# Designing a nanobody against a DUF739 domain-containing protein

The target, a DUF739 domain-containing protein from Eubacteriales (possibly one domain of it): MNKQLLQSYIVKYDGNQKNLAEALGISLSRLNAKMNCYGGAEFTQSEMAFIKARYGLGDEEFNQIFFANLVS

The starting nanobody, numbered sequentially rather than by an antibody scheme: QVQLQESGGGLVQAGGSLRLSCAASGTGYIINLMGWYRQAPGKEREFVATITSGGTAVYADSVKGRFTISRDNAKNTVYLQMNSLKPEDTAVYYCAVTVRRIDDDDDSTDYWGQGTQVTVSS

Co-folded model of the target and the binder:
């Protein structure tokens, strides 16, 4: 996952991570864990779809955020 | 464990309407996101709509303005009102929920329904 790119969209559309966390129905700590992959934390398919729709991401932008390291 | 029961699918002529329902049951979980996905033959499953427990809805561009998602938190039931149906809306529609355990503040988990067929004839 490209954390930096996701953070740029969070700032642009929600202002901060807390607002995205509230929208997802999780704590800010939980969102941070998912973004940093702490303890195996990950976004579910439904959570990624919510973010895609909320921020109006195209397929390319979505893949760059959530699947950026498939080619590494 | 969470169980999902979808209903409301069927055959309808283009321009018609259908209303899908999905009731979630289970103990030990809090249901956060409820939503609908669809898969046409030979295609990948695609997002249709999702709604938060607070009632905020998001939609795929292909259905925006024609479909309306809603939920009844007291019944743990999500609805999809589908209007102005087109043949391209023909698919198996899956209910999906994102839950977390009441006694465990770890990762969210998705549960998926068995699917209900929607067929839109020209």
């Amino acid at each position: 996952m490209n954390k930096q790119l996701l953070q740029s969209y969070i700032v642009k559309y929600d202002g901060n991570q807390k607002n995205l966390a509230e929208a997802l129905g999780i704590s800010l700590s939980r969102l941070n864990a998912k973004m940093n992959c702490y303890g195996g934390a990950e976004f579910t398919q439904s959570e990624m779809a919510f973010i895609k729709a909320r921020y109006g991401l195209g397929d390319e932008e979505f893949n760059q955020i959530f699947f950026a390291n498939l080619v590494s | 464990q969470v169980q999902l029961q979808e209903s409301g699918g069927g055959l309808v002529q283009a321009g018609g309407s259908l209303r899908l329902s999905c009731a979630a049951s289970g103990t030990g979980y809090i249901i956060n996101l409820m939503g609908w996905y669809r898969q046409a033959p030979g295609k990948e499953r695609e997002f249709v709509a999702t709604i938060t427990s607070g009632g905020t809805a998001v939609y795929a561009d292909s259905v925006k303005g024609r479909f309306t998602i809603s939920r009844d938190n007291a019944k743990n039931t999500v609805y999809l009102q589908m209007n102005s149906l087109k043949p391209e809306d023909t698919a198996v529609y899956y209910c999906a929920v994102t839950v977390r355990r009441i006694d465990d503040d770890d990762d969210s988990t998705d549960y998926w329904g068995q699917g209900t067929q929607v067929t839109v004839s020209s």

Nothing here was measured; all structures and binding effects are computational predictions.

## CDR1 and CDR2

Q: The first trial makes two CDR2 swaps, T52L and V58F. Is binding tightened or loosened?

A: Loosened, the prediction says. T52 rests against target F50, and V58 against F50 and A53. The variant has no reliable pose. Both replacements are larger and may crowd this patch, though neither can be blamed individually. The starting design remains the incumbent, the best so far.

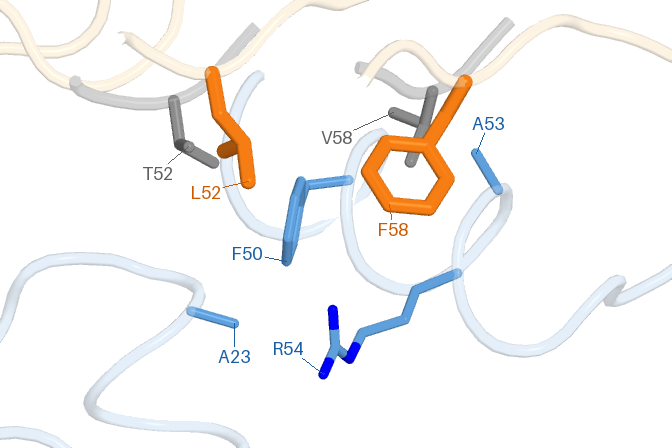
T52L and V58F near target F50 and A53, with old side chains gray, new ones orange and target residues blue. Here and below, any dashes link polar atoms that lie close in one sampled model; the description keeps to bonds found in a majority of the models.

Q: Does N32Y, in CDR1, leave the nanobody binding better or worse than the incumbent?

A: Worse, as modelled. The nanobody's N32 hydrogen-bonds to the backbone of target G25, whereas the tyrosine variant cannot be placed with confidence. A short amide probably suits this close approach to a backbone better than a bulky ring does.

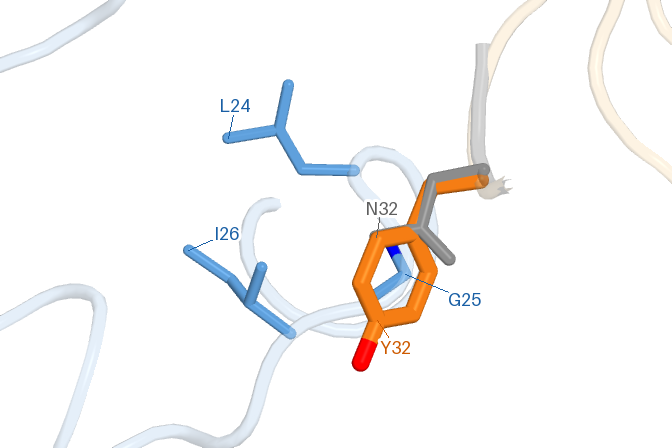
N32Y laid onto the earlier pose, beside target L24, G25 and I26.

Q: How do T56E and Y59D, both in CDR2, affect the thermodynamic favourability of binding?

A: It is predicted to rise sharply. T56 has no lasting contact, but the longer, negatively charged E56 forms a salt bridge with target R54. Position 59 only grazes target A53, before and after. The bridge is the likeliest explanation, although the swaps are not tested apart. Both enter the new incumbent.

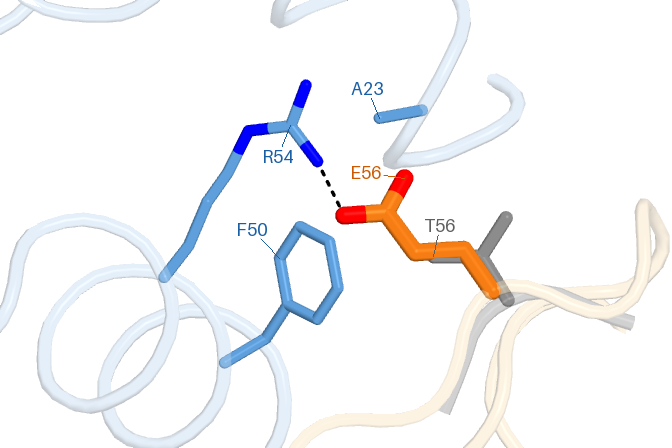
T56E with target A23, F50 and R54.

Q: How should a variant with N32L in CDR1 and D103S in CDR3 rank against the incumbent?

A: Far below it in predicted binding. The nanobody's N32 nestles against target G25 and hydrogen-bonds to its backbone, while D103 has no regular partner. No convincing pose emerges for the variant. Leucine's side chain cannot make that hydrogen bond, but D103S may contribute too.

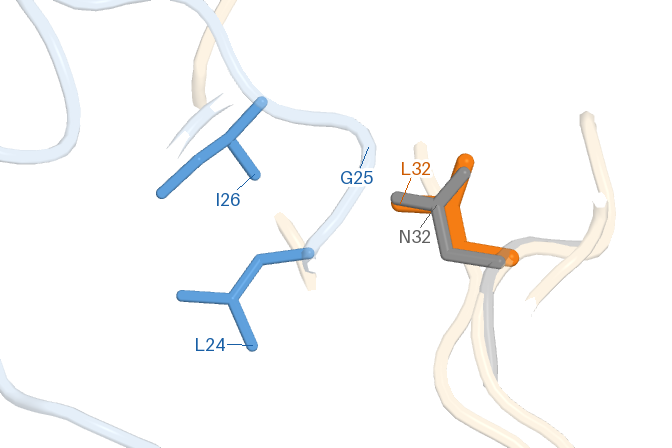
N32L laid onto the earlier pose, near target L24, G25 and I26.

Q: With L33I in CDR1 and S108G in CDR3, is binding tightened or loosened?

A: Greatly loosened, by the model's account. L33 lies against target S46, E47 and F50, and S108 hydrogen-bonds to E47. The variant's placement is uncertain. Isoleucine branches closer to the backbone than leucine, and glycine has no hydroxyl, so either could upset the fit.

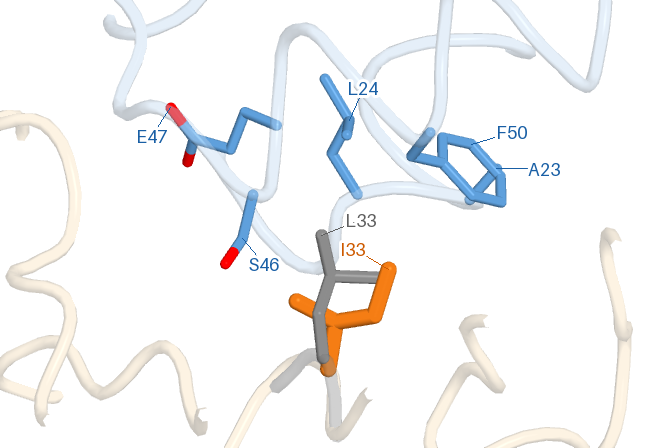
L33I on the earlier pose, with target S46, E47 and F50.

Q: Tell me whether T50V, in CDR2, makes for better or worse binding.

A: Much worse, in the prediction. The nanobody's V50 touches target F50 just as T50 does, but its surroundings shift. L33 loses F50, and D110 loses its hydrogen bond to the target S46 side chain. Meanwhile E56 gains contact with F50, Y37 bonds to the S46 backbone, and T98 bonds to target T44. These exchanges do not clearly explain so large a drop from replacing a hydroxyl with a methyl group.

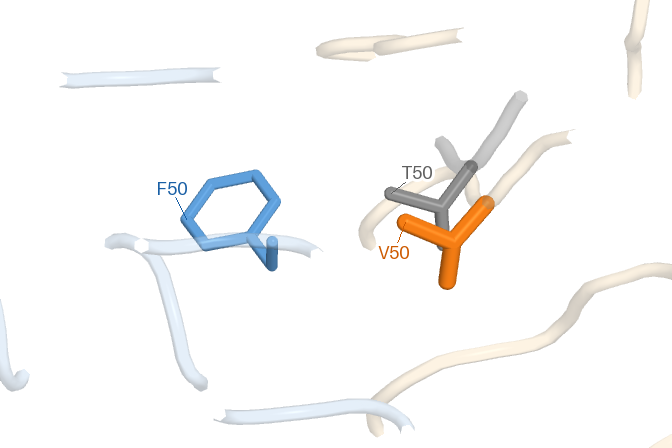
T50V beside target F50.

## CDR3 and position 33

Q: What do the CDR3 swaps D106E and D110L do to the favourability of binding?

A: It is computed to stay about the same. In the incumbent, D106 holds target R30 through a salt bridge and a backbone hydrogen bond, and D110 hydrogen-bonds to target T44, Q45 and S46. The variant adopts another pose, in which neither replacement keeps a partner. The contacts leave the tie unexplained, and the incumbent stays.

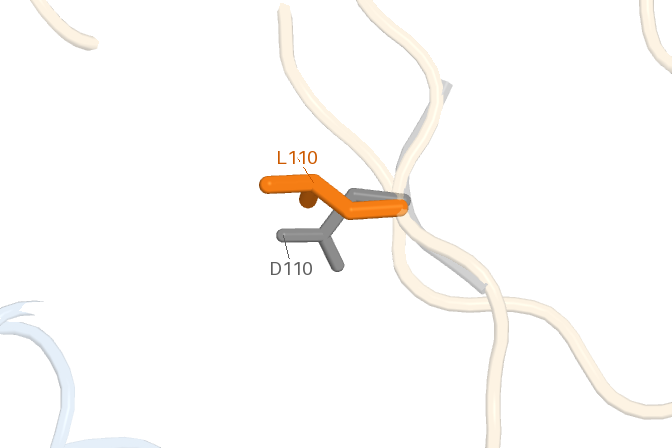
D110L, with the old binder laid onto the new pose and no target residue near enough to draw.

Q: Where does L33V, in CDR1, rank against the incumbent?

A: Far below, computationally. Leucine reaches target S46, E47 and F50, while valine yields no trustworthy pose. Valine is shorter and, like the isoleucine tried earlier, branches next to the backbone. This suggests that the site needs leucine's shape as well as its hydrophobicity.

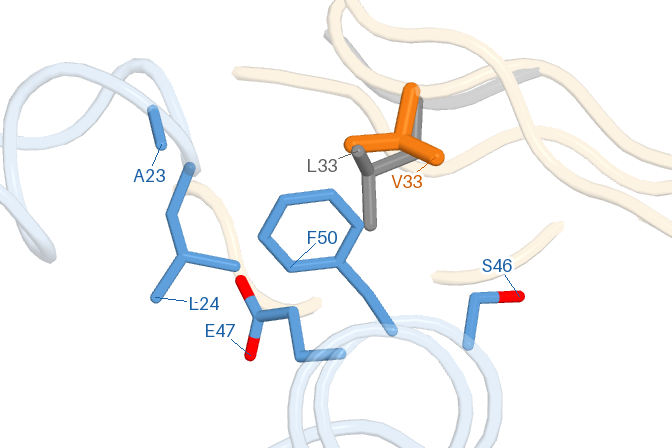
L33V laid onto the earlier pose, near target S46, E47 and F50.

Q: Does S108T, in CDR3, tighten or loosen binding?

A: It tightens it, according to the model. S108 hydrogen-bonds to target E47; T108 keeps that bond and adds one to target K34. Threonine's extra methyl group may steady the hydroxyl where it can serve both charged partners. This variant becomes the incumbent.

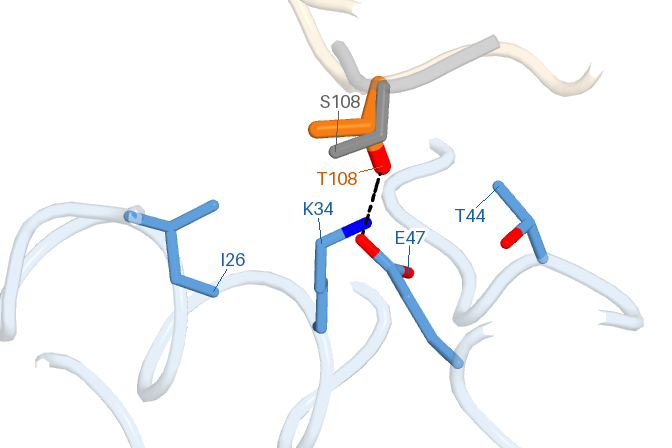
S108T with target I26, K34, T44 and E47.

Q: Is binding better or worse with R100T in CDR3?

A: Far worse, as predicted. R100 hydrogen-bonds to the backbone of target G25. With threonine the pose changes, and position 100 has no consistent contact. Arginine's long side chain plausibly spans a gap that threonine cannot.

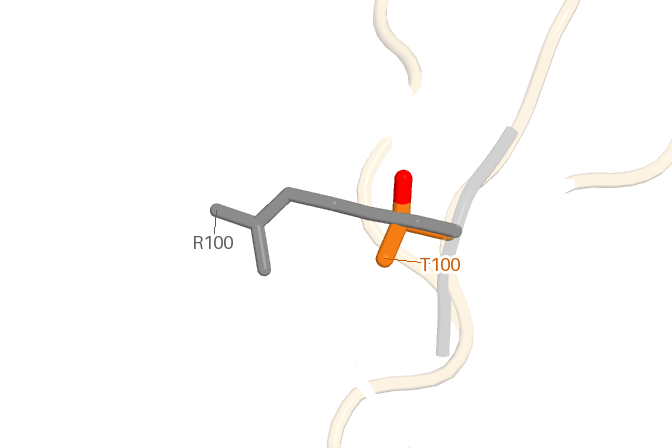
R100T, with the old binder laid onto the new pose and no target residue within drawing range.

## Positions 32 and 58, and CDR3

Q: How does the favourability of binding respond to N32W in CDR1 plus T108I in CDR3?

A: It falls steeply in the model. The nanobody's N32 now bonds to the backbones of target L24 and G25, and T108 to target K34 and E47. The variant binds elsewhere, with W32 against target K3 and Q4, and I108 brushing Q7 and Q17. Trading two small polar groups for larger hydrophobic ones may cost the original site its anchors.

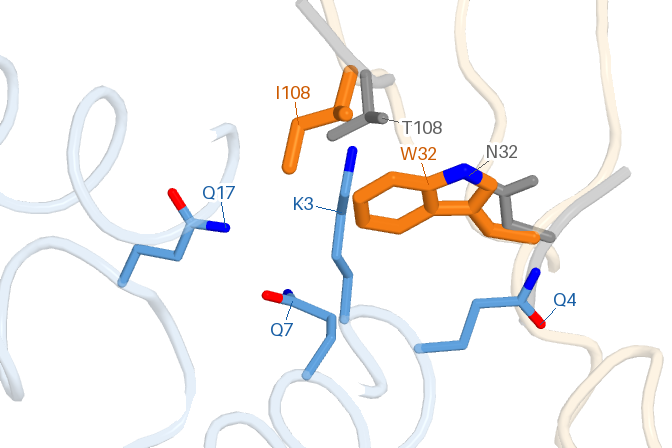
N32W and T108I near target K3, Q4, Q7 and Q17, with the old binder laid onto the new pose.

Q: How should N32S in CDR1, together with D107Y in CDR3, be ranked?

A: Far beneath the incumbent, by prediction. D107 forms a salt bridge with target K34, touches A41 and bonds to the E42 backbone, while N32 holds target L24 and G25. In the variant's altered pose, S32 meets target Q4 and Y107 only skims target Y38. Serine may be too short, and tyrosine lacks the charge; their effects cannot be separated.

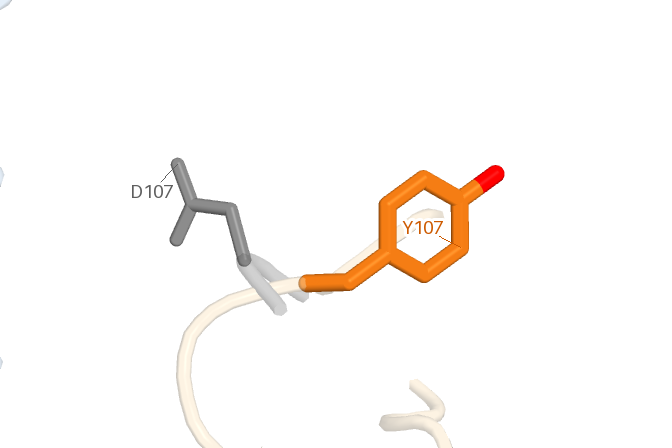
D107Y, with the old binder laid onto the new pose and no target residue close enough to show.

Q: With V58E, in CDR2, is binding tightened or loosened?

A: Much loosened, the calculation suggests. V58 sits against target F50, A53 and R54. E58 instead forms a salt bridge with target K52 in a different pose. A charge probably fits poorly on the largely nonpolar patch that valine covers, and a new salt bridge is no guarantee of improvement.

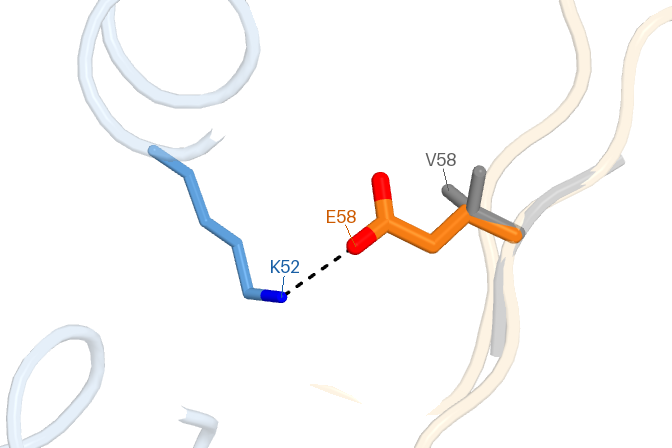
V58E and target K52, with the old binder laid onto the new pose.

Q: Tell me whether N32Y in CDR1, paired with D106N in CDR3, binds better or worse than the incumbent.

A: Far worse, as computed. The nanobody shifts, and position 32 leaves target L24 and G25 for K3 and Q4. D106 by now only grazes target R30; N106 makes a backbone hydrogen bond to the target's own N32. Tyrosine was unfavourable alone, so it is a likely contributor here.

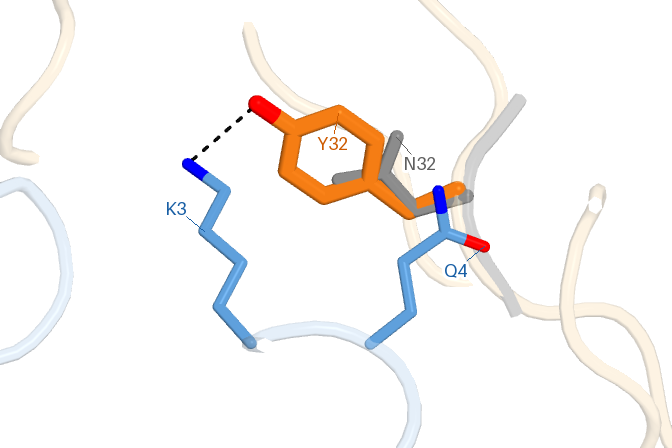
N32Y near target K3 and Q4, with the old binder laid onto the new pose.

Q: How is the favourability of binding affected by T109A, in CDR3?

A: The predicted drop is large. T109 makes only glancing contact with target T44, and A109 has no stable contact in a changed pose. So small a loss does not explain the result. Threonine may help shape the loop between T108 and D110.

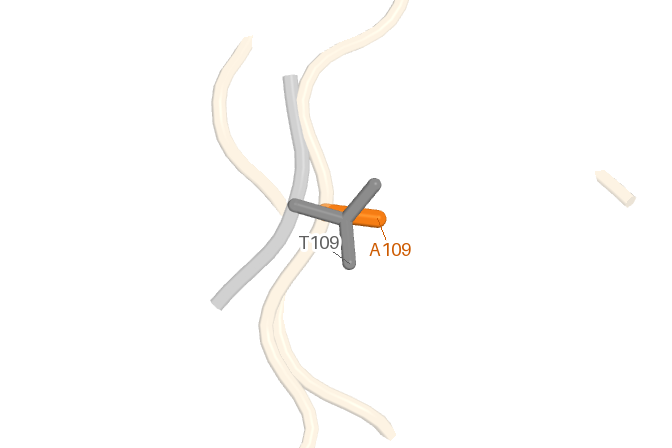
T109A, with the old binder laid onto the new pose and no target residue nearby to draw.

Q: Where does a variant with N32R in CDR1 and V58P in CDR2 rank?

A: Far below the incumbent, as modelled. R32 keeps the bond to target G25 but loses L24, and P58 keeps target F50 and A53 but loses R54. In CDR3, D107 lets go of target K34 and A41, and a backbone bond to target R30 passes from D105 to D106. Arginine's length or proline's rigidity may disturb the fit well beyond their own positions.

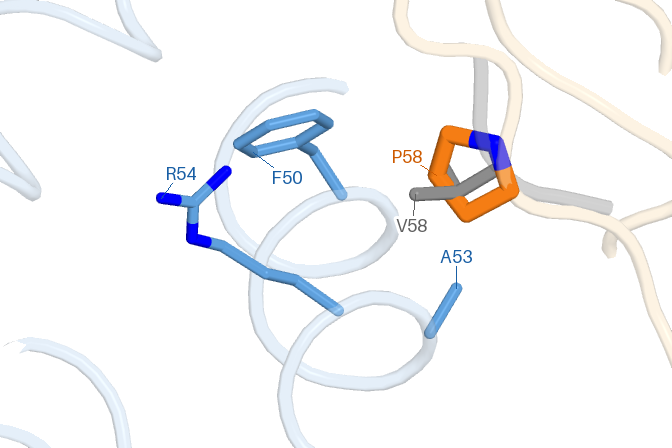
V58P beside target F50, A53 and R54.

Q: With I102P and D106R, both in CDR3, is binding tightened or loosened?

A: Tightened, the prediction says. Position 102 has no lasting contact either way, and position 106 only brushes target R30 in both designs. Neighbouring D107, however, gains a salt bridge with R30. Proline's stiffness or the reversed charge may reposition this acidic loop, but neither swap is tested alone. Both are kept.

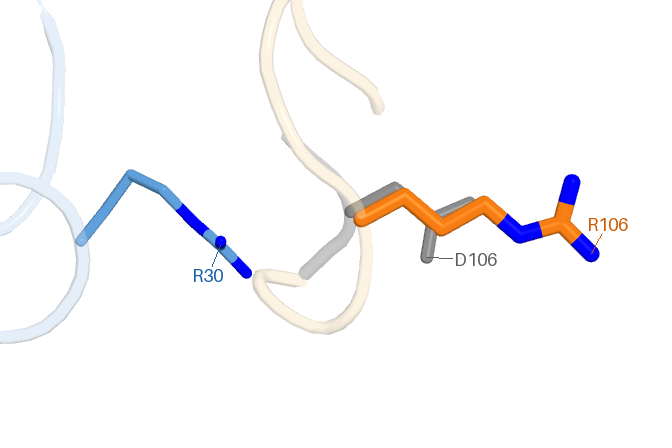
D106R beside target R30.

## The whole interface

The best design carries T56E, Y59D, I102P, D106R and S108T. It is predicted to bind far better than the starting nanobody, with a confidently modelled interface.

Its sequence: QVQLQESGGGLVQAGGSLRLSCAASGTGYIINLMGWYRQAPGKEREFVATITSGGEAVDADSVKGRFTISRDNAKNTVYLQMNSLKPEDTAVYYCAVTVRRPDDDRDTTDYWGQGTQVTVSS

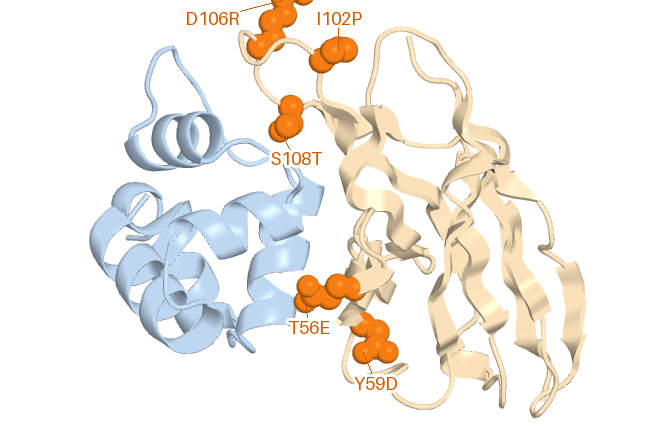
The final complex, with the target pale blue, the nanobody pale orange and the changed side chains as orange spheres.

On the target helix running through S46, A49, F50 and A53, the predictions favor a close fit from the nanobody's L33, T50, T52 and V58, flanked by framework Y37 and F47. Leucine at 33 and threonine at 50 each outperform valine. An acidic residue is favored at 56, within reach of target R54, but not at 58.

At the backbone of target L24 and G25, the predictions favor hydrogen bonding from asparagine at nanobody position 32, with a long arginine at 100 also reaching G25. Every variant that replaces N32 fares worse, although only tyrosine is tried alone.

In CDR3, they favor acidic D104 and D107 facing target R30, with D107 also pairing with K34, and a threonine hydroxyl at 108 linking target K34 and E47. D110 bonds to target T44 through S46, though a variant without it ties in another pose.

The changes to avoid, on these predictions, are added bulk or charge on the F50 patch, the loss of polar anchors at 32, 100, 107 and 108, and trimming T109, which matters more than its light contact suggests.